# A nanobody on the strands and helices of a HicB-like antitoxin

The surface this nanobody covered was a patch of a bacterial HicB-like antitoxin where strands, short loops and helices meet. It offered exposed backbone, hydrophobic side chains and some acidic groups. All structures and outcomes here were computed, and none comes from an assay.

Target sequence: MKTFRYPIVIEKAKYNYAAYCPDFPGCVATAKTIEEVQQQLTEALISHLENLKASNQPIPATKSQLGYIDIQIEIPAS

Starting nanobody: QVQLVESGGGSVQAGGSLRLSCAASGRTISDFIFAWFRQAPGKERENVAVIMAGGGRTYYAESVKGRFTISRDNAKNTVYLQMNSLKPEDTAVYYCAAKDSIIPGKLNPNHADYWGQGTQVTVSS

Predicted starting complex, target first:
């Protein structure tokens, strides 16, 4: 068993959460909780990677890295 | 039930443009995620573009970035794929696929809640 690590993005939607993986933009998921949407996206990626393997195609290494920056600006009081 | 019908495919010379349409019926599509996938002869189905629900973000395969644009018109219940600067390697059957964004689940090139029958795009050199 080999572990592949891919960064994902989770976004708050109007009623739930959506998630995608920048390395596989055609794989997306939605669910009511962050934990569930991660699980659904994991299943989407597993099924996609299994299809690549069955077709004798290489499993790509990630080309993505997530980063965070801190921005300090003045916000008017409401 | 939702039915998806693709149209707008055809033959074009390299460098040309085509616009694909995916007309949805049965339900309004504002809360749906849509994707265009394509399959060339002898190859696996691959991602082309995805548009999320709710004014949603778009995502593209690297091979089509800058040339293709996915969009939706919720009033017409239709999703589009504008394909510019077409290349012979864009030759494929193009499929529209949809996922209800409110129902927990996933979308990838081999799984969606709804699929169209596909439309052929042929790009000659």
């Amino acid at each position: 068993m080999k572990t592949f690590r891919y960064p994902i993005v989770i976004e708050k939607a109007k009623y739930n959460y959506a998630a995608y993986c920048p390395d596989f933009p055609g794989c997306v998921a939605t669910a009511k909780t962050i934990e569930e949407v991660q699980q659904q996206l994991t299943e989407a990626l597993i099924s996609h990677l299994e299809n690549l393997k069955a077709s004798n195609q290489p499993i790509p290494a990630t080309k993505s890295q997530l980063g965070y920056i801190d921005i300090q600006i003045e916000i008017p009081a409401s | 039930q939702v039915q998806l019908v693709e149209s707008g495919g055809g033959s074009v010379q390299a460098g040309g443009s085509l616009r694909l349409s995916c007309a949805a019926s049965g339900r309004t599509i504002s809360d749906f995620i849509f994707a265009w996938f394509r399959q060339a002869p002898g190859k696996e189905r691959e991602n082309v573009a995805v548009i999320m629900a709710g004014g949603g973000r778009t995502y593209y395969a690297e091979s089509v970035k800058g040339r293709f644009t996915i969009s939706r018109d919720n009033a017409k219940n239709t999703v589009y794929l504008q394909m510019n600067s077409l290349k012979p390697e864009d030759t494929a059957v193009y499929y529209c696929a949809a996922k209800d964004s409110i129902i927990p689940g996933k979308l990838n090139p081999n799984h969606a809640d709804y699929w169209g029958q596909g439309t052929q795009v042929t790009v000659s050199s």

Numbering runs sequentially along each chain, without antibody conventions. The nanobody's CDR3 loop lay along the target strand from V28 to A31 and reached the helix carrying E43, A44, S47 and H48. CDR2 sat by the target's E11, Y20 and P25. Each mutant was made from, and compared with, the working design, meaning the best one so far.

## CDR3 beside the helix

With N108->R in CDR3, predicted affinity fell. The asparagine had hydrogen-bonded to the target's S47 and the backbone of A44. Arginine still touched both but made neither bond, and new polar contacts from the binder's K106 did not make up the difference. The spot seemed to suit a short polar side chain.

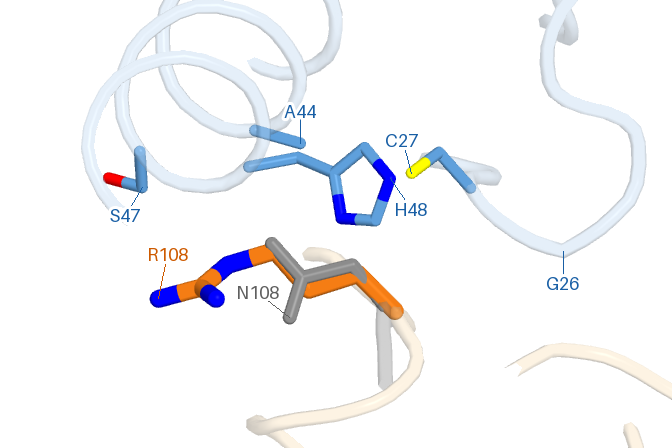
N108->R near target C27, A44 and S47, with the old side chain gray, the new one orange and target residues blue. The close-ups each come from a single predicted structure, whose polar contacts are dashed; the text counts only contacts that most of the models share.

K106->E + L107->F was expected to hurt badly. Glutamate put a negative charge beside the target's E43, a likely source of repulsion, while phenylalanine kept leucine's contacts with target V28. The binder's K99 and P109 also lost their holds on T30 and H48. Either change could have been responsible.

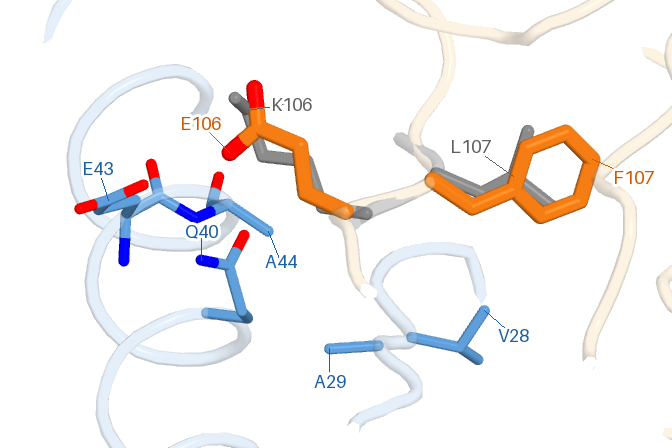
K106->E + L107->F with target V28, Q40, E43 and A44.

P104->S + K106->R ranked higher. Serine stayed against the target's A31 and added a hydrogen bond to E36, which proline's side chain cannot make. Arginine formed a salt bridge with E43 that the starting lysine had lacked. Both plausibly suited these acidic neighbours, and the pair went into the working design together.

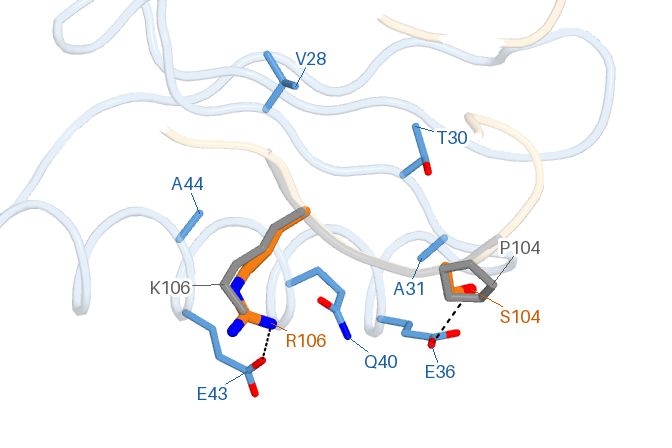
P104->S + K106->R among target A31, E36, E43 and A44.

## The strand and its surroundings

M52->I, in CDR2, was predicted to be harmful. Both side chains rested against the target's V28, so the contacts offered no explanation. Flexible methionine may simply have fitted better than branched isoleucine.

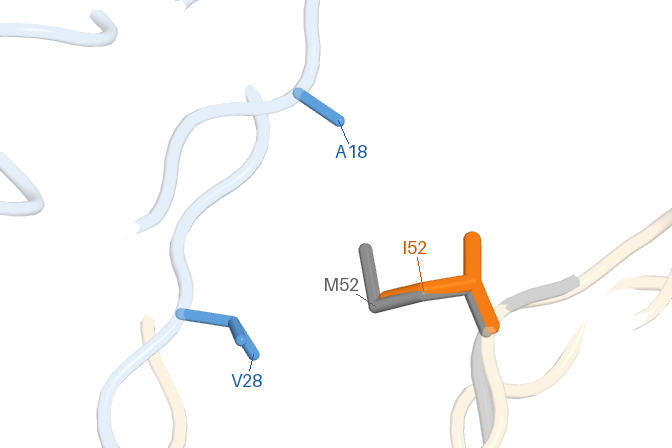
M52->I beside target A18 and V28.

Predicted affinity dropped sharply with D31->Y + R106->D. The binder's D31, in CDR1, had only grazed target Y15, whereas R106 had paired with E43. The mutant could not be placed reliably on the target. An acid facing E43 was again a suspect, though the tyrosine may have contributed.

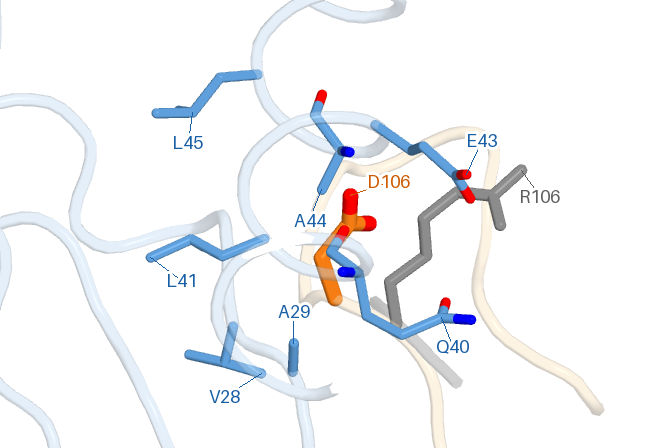
R106->D, laid onto the earlier design's pose, near target Q40, E43 and A44.

K99->R + L107->F ranked far lower. Arginine preserved the hydrogen bond to target T30, and phenylalanine preserved the contacts with V28. The binder's P109 came away from H48, as it had in the earlier mutant carrying F107. That hinted at the ring disturbing the loop, without separating the two changes.

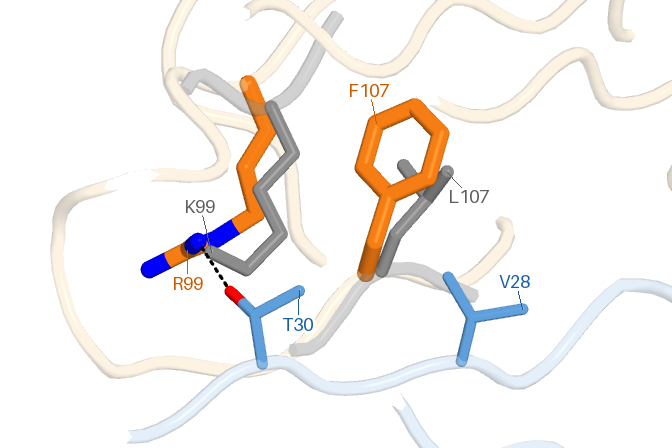
K99->R + L107->F against target V28 and T30.

I103->E + N108->G was expected to hurt. Position 103 bonded to the target's T30 through backbone, and glutamate kept that link. Glycine, however, gave up asparagine's bonds to A44 and S47, and the binder's M52 left V28. New hydrogen bonds from the binder's N110 and I102 apparently could not compensate.

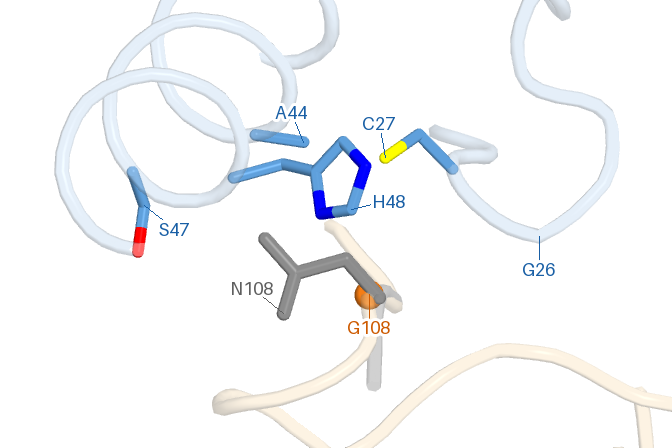
N108->G near target G26, C27, A44 and S47.

## The loop at Y15 and the strand edge

I102->P lowered predicted affinity. Proline still met the target's Y15 and gained a backbone hydrogen bond to N16, but the binder lost contacts with T30, V28 and S55 elsewhere. Its rigid ring may have shifted how the nanobody sat.

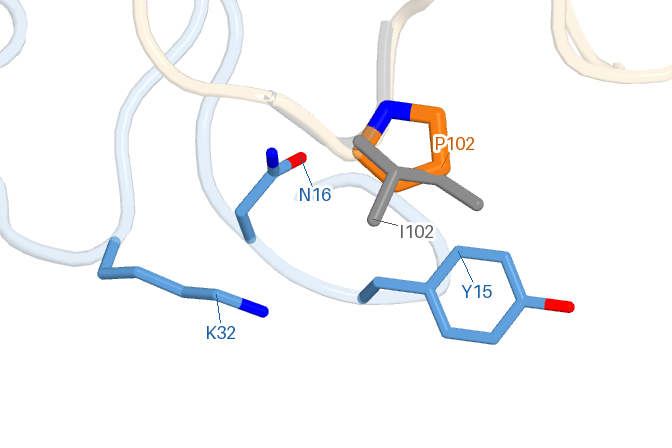
I102->P beside target Y15, N16 and K32.

I103->R + L107->Y was predicted to be very harmful. Both original residues had made backbone bonds to the target strand, at T30 and V28 respectively. No trustworthy pose emerged, so the effects of the new charge and the larger ring could not be told apart.

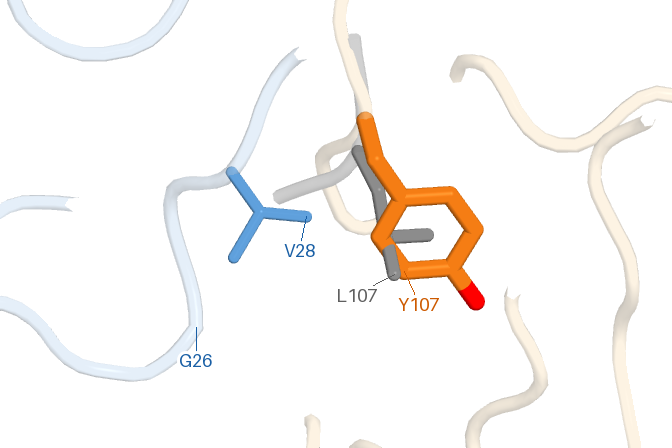
L107->Y near target G26 and V28.

The I102->Y mutant ranked lower. Tyrosine lay against the target's Y15 just as isoleucine had, leaving no visible cause. Offering a ring to this aromatic neighbour brought no predicted advantage.

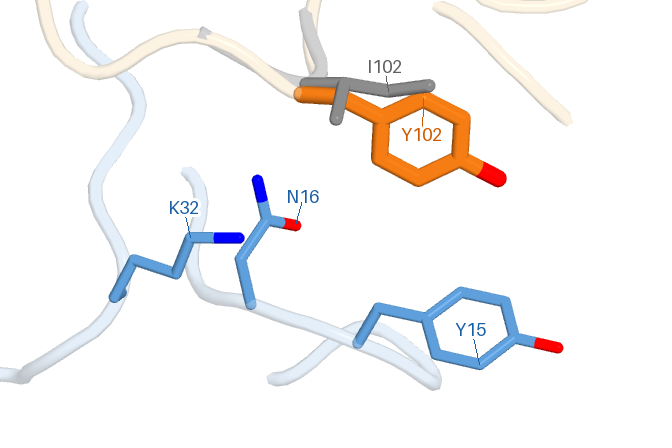
I102->Y with target Y15, N16 and K32.

## From Y20 across V28

Y59->F + L107->I was predicted to be harmless, ranking about level with the working design. In CDR2, phenylalanine kept tyrosine's contacts with target Y20 and P25. Isoleucine kept leucine's with V28, although the binder's I33 lost touch with that valine. Both changes could have been neutral, or they could have cancelled out. The pair was not kept.

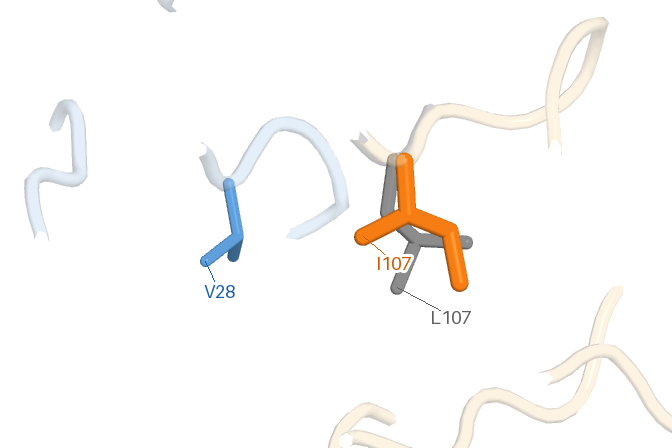
L107->I next to target V28.

For L107->F + P109->K, predicted affinity fell. Phenylalanine again held on to V28, but lysine touched the target's N51 where proline had met H48. The binder's N108 lost its bond to S47, and its framework residue E44 no longer nestled against S55. Removing proline may have loosened this end of CDR3, with the ring's share uncertain.

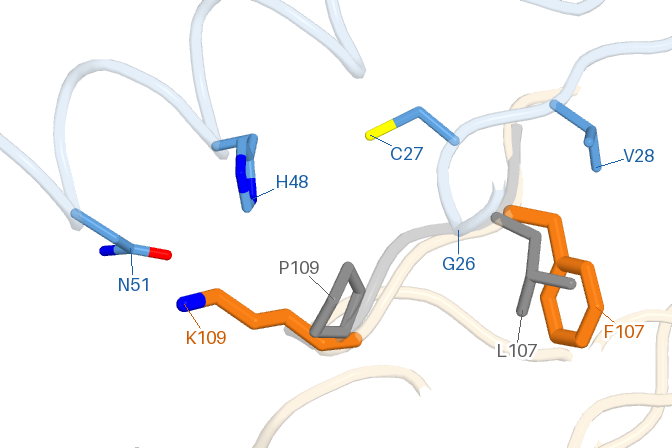
L107->F + P109->K with target V28, H48 and N51.

Y59->F alone was expected to help, and it joined the working design. The ring stayed on the target's Y20 and P25, and the binder's R57 now leaned on Y20 too, although R106 lost its salt bridge to E43. This largely hydrophobic patch seemed to prefer a ring without a hydroxyl. The result also suggested that L107->I had offset a gain in the earlier pair.

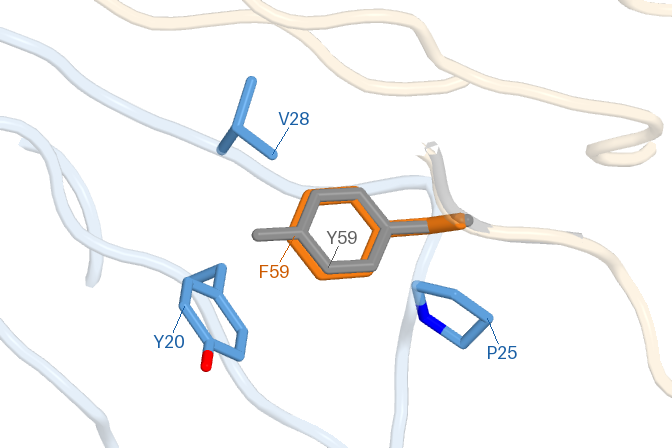
Y59->F against target Y20, P25 and V28.

L107->W ranked far lower, and its pose was too uncertain to interpret. Leucine had rested on the target's V28 while their backbones hydrogen-bonded. Tryptophan was probably too bulky for that close arrangement, in keeping with the poor showing of the other mutants with a ring here.

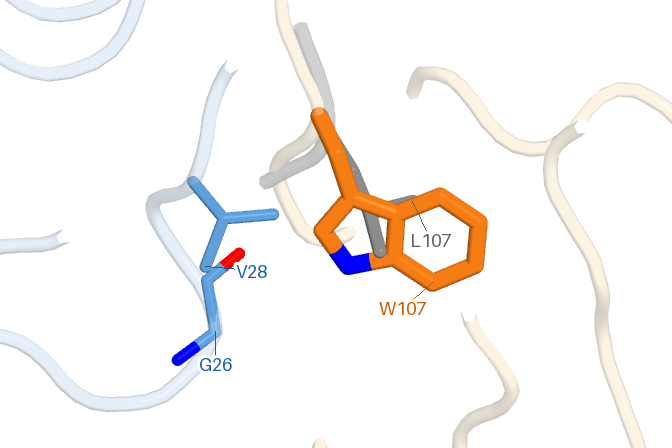
L107->W beside target G26 and V28.

## The acidic flanks and the strand between

R57->Y, in CDR2, was predicted to be harmful. Arginine had formed a salt bridge with the target's E11 and lain against Y20. Tyrosine merely touched E11, so the lost charge pairing was a likely cause.

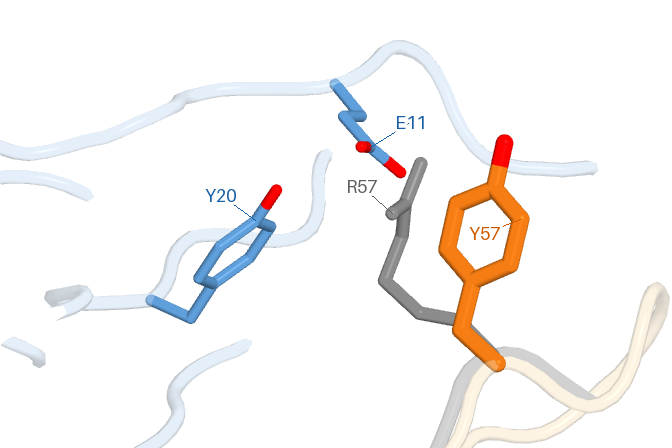
R57->Y with target E11 and Y20.

G105->V + N108->V brought a steep fall in predicted affinity, with no dependable pose. The glycine had bonded backbone to backbone with target T30, where a branched side chain might not fit. Valine at 108 also lacked the amide that had bonded to A44 and S47. Either could explain the outcome.

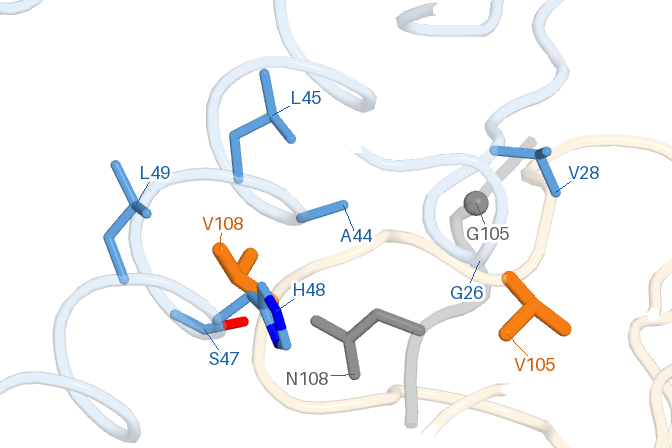
G105->V + N108->V, laid onto the earlier design's pose, near target V28, A44, S47 and H48.

R106->Y ranked higher and was carried forward. By this point arginine was hydrogen-bonding to the target's Q40 and touching E43 and A44. Tyrosine gave up Q40, kept the other contacts and reached A29 on the strand, while the binder's F59 gained V28. Filling the space between strand and helix seemed to matter more than a positive charge.

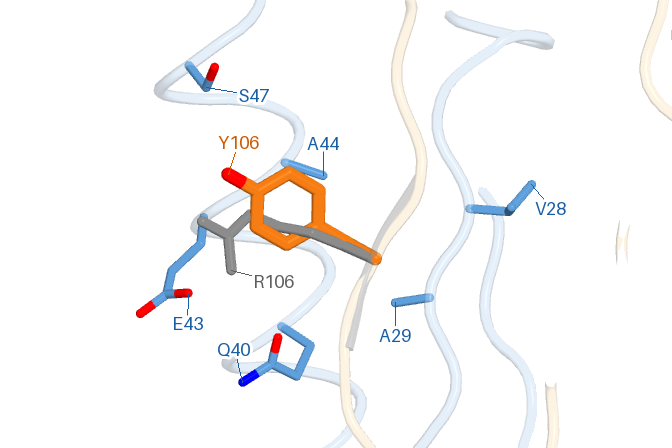
R106->Y among target A29, Q40, E43 and A44.

L107->K was expected to hurt severely, and the mutant could not be positioned with confidence. It replaced leucine's hydrophobic tip with a charge, probably a poor partner for the target's V28.

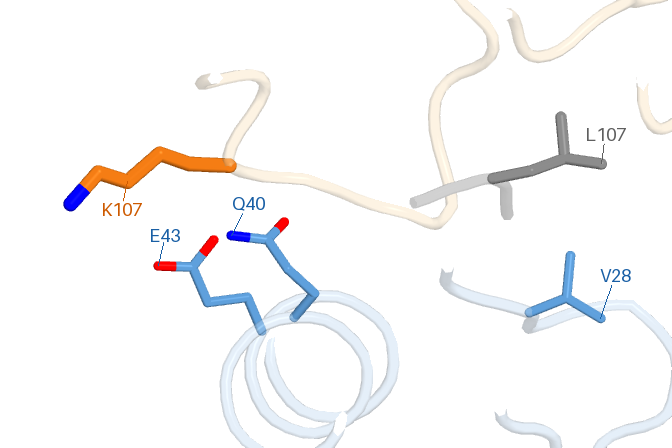
L107->K, laid onto the earlier design's pose, near target V28, Q40 and E43.

## The whole interface

The best design overall differed from the start by Y59->F + P104->S + K106->Y. It ranked far higher than the starting nanobody, and its interface was modelled with confidence.

Final nanobody: QVQLVESGGGSVQAGGSLRLSCAASGRTISDFIFAWFRQAPGKERENVAVIMAGGGRTFYAESVKGRFTISRDNAKNTVYLQMNSLKPEDTAVYYCAAKDSIISGYLNPNHADYWGQGTQVTVSS

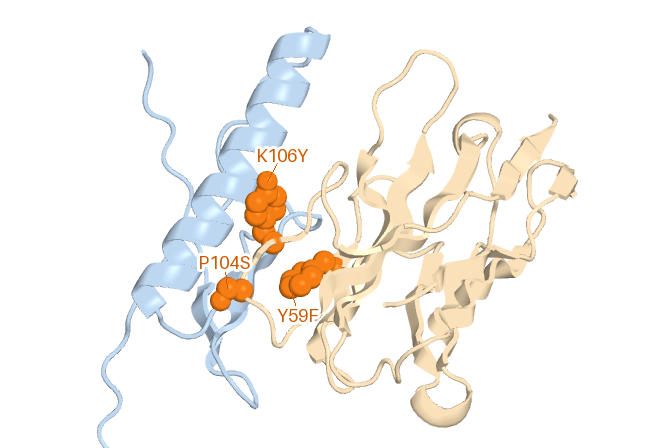
The final complex, with the target pale blue, the binder pale orange and the side chains that differ from the start as orange spheres.

The predictions favored a CDR3 that pairs its backbone with the target's V28 and T30, surrounded by closely fitting hydrophobic side chains. Leucine at binder position 107 was the clearest preference: tryptophan and lysine were strongly disfavored, and no mutant with another residue there ranked higher. Methionine at 52 and isoleucine at 102 also beat their tested replacements.

Toward the helices, the predictions favored tyrosine at 106, spanning the target's A29, E43 and A44, and asparagine at 108 for its hydrogen bonds. Serine at 104, glycine at 105 and proline at 109 belonged to the preferred loop, though none was tested alone. In CDR2, they favored phenylalanine at 59 on the target's Y20 and P25, and arginine at 57 opposite E11. They argued against bulk or charge at 107, losing the amide at 108 and, on evidence from paired changes only, an acid at 106 facing E43.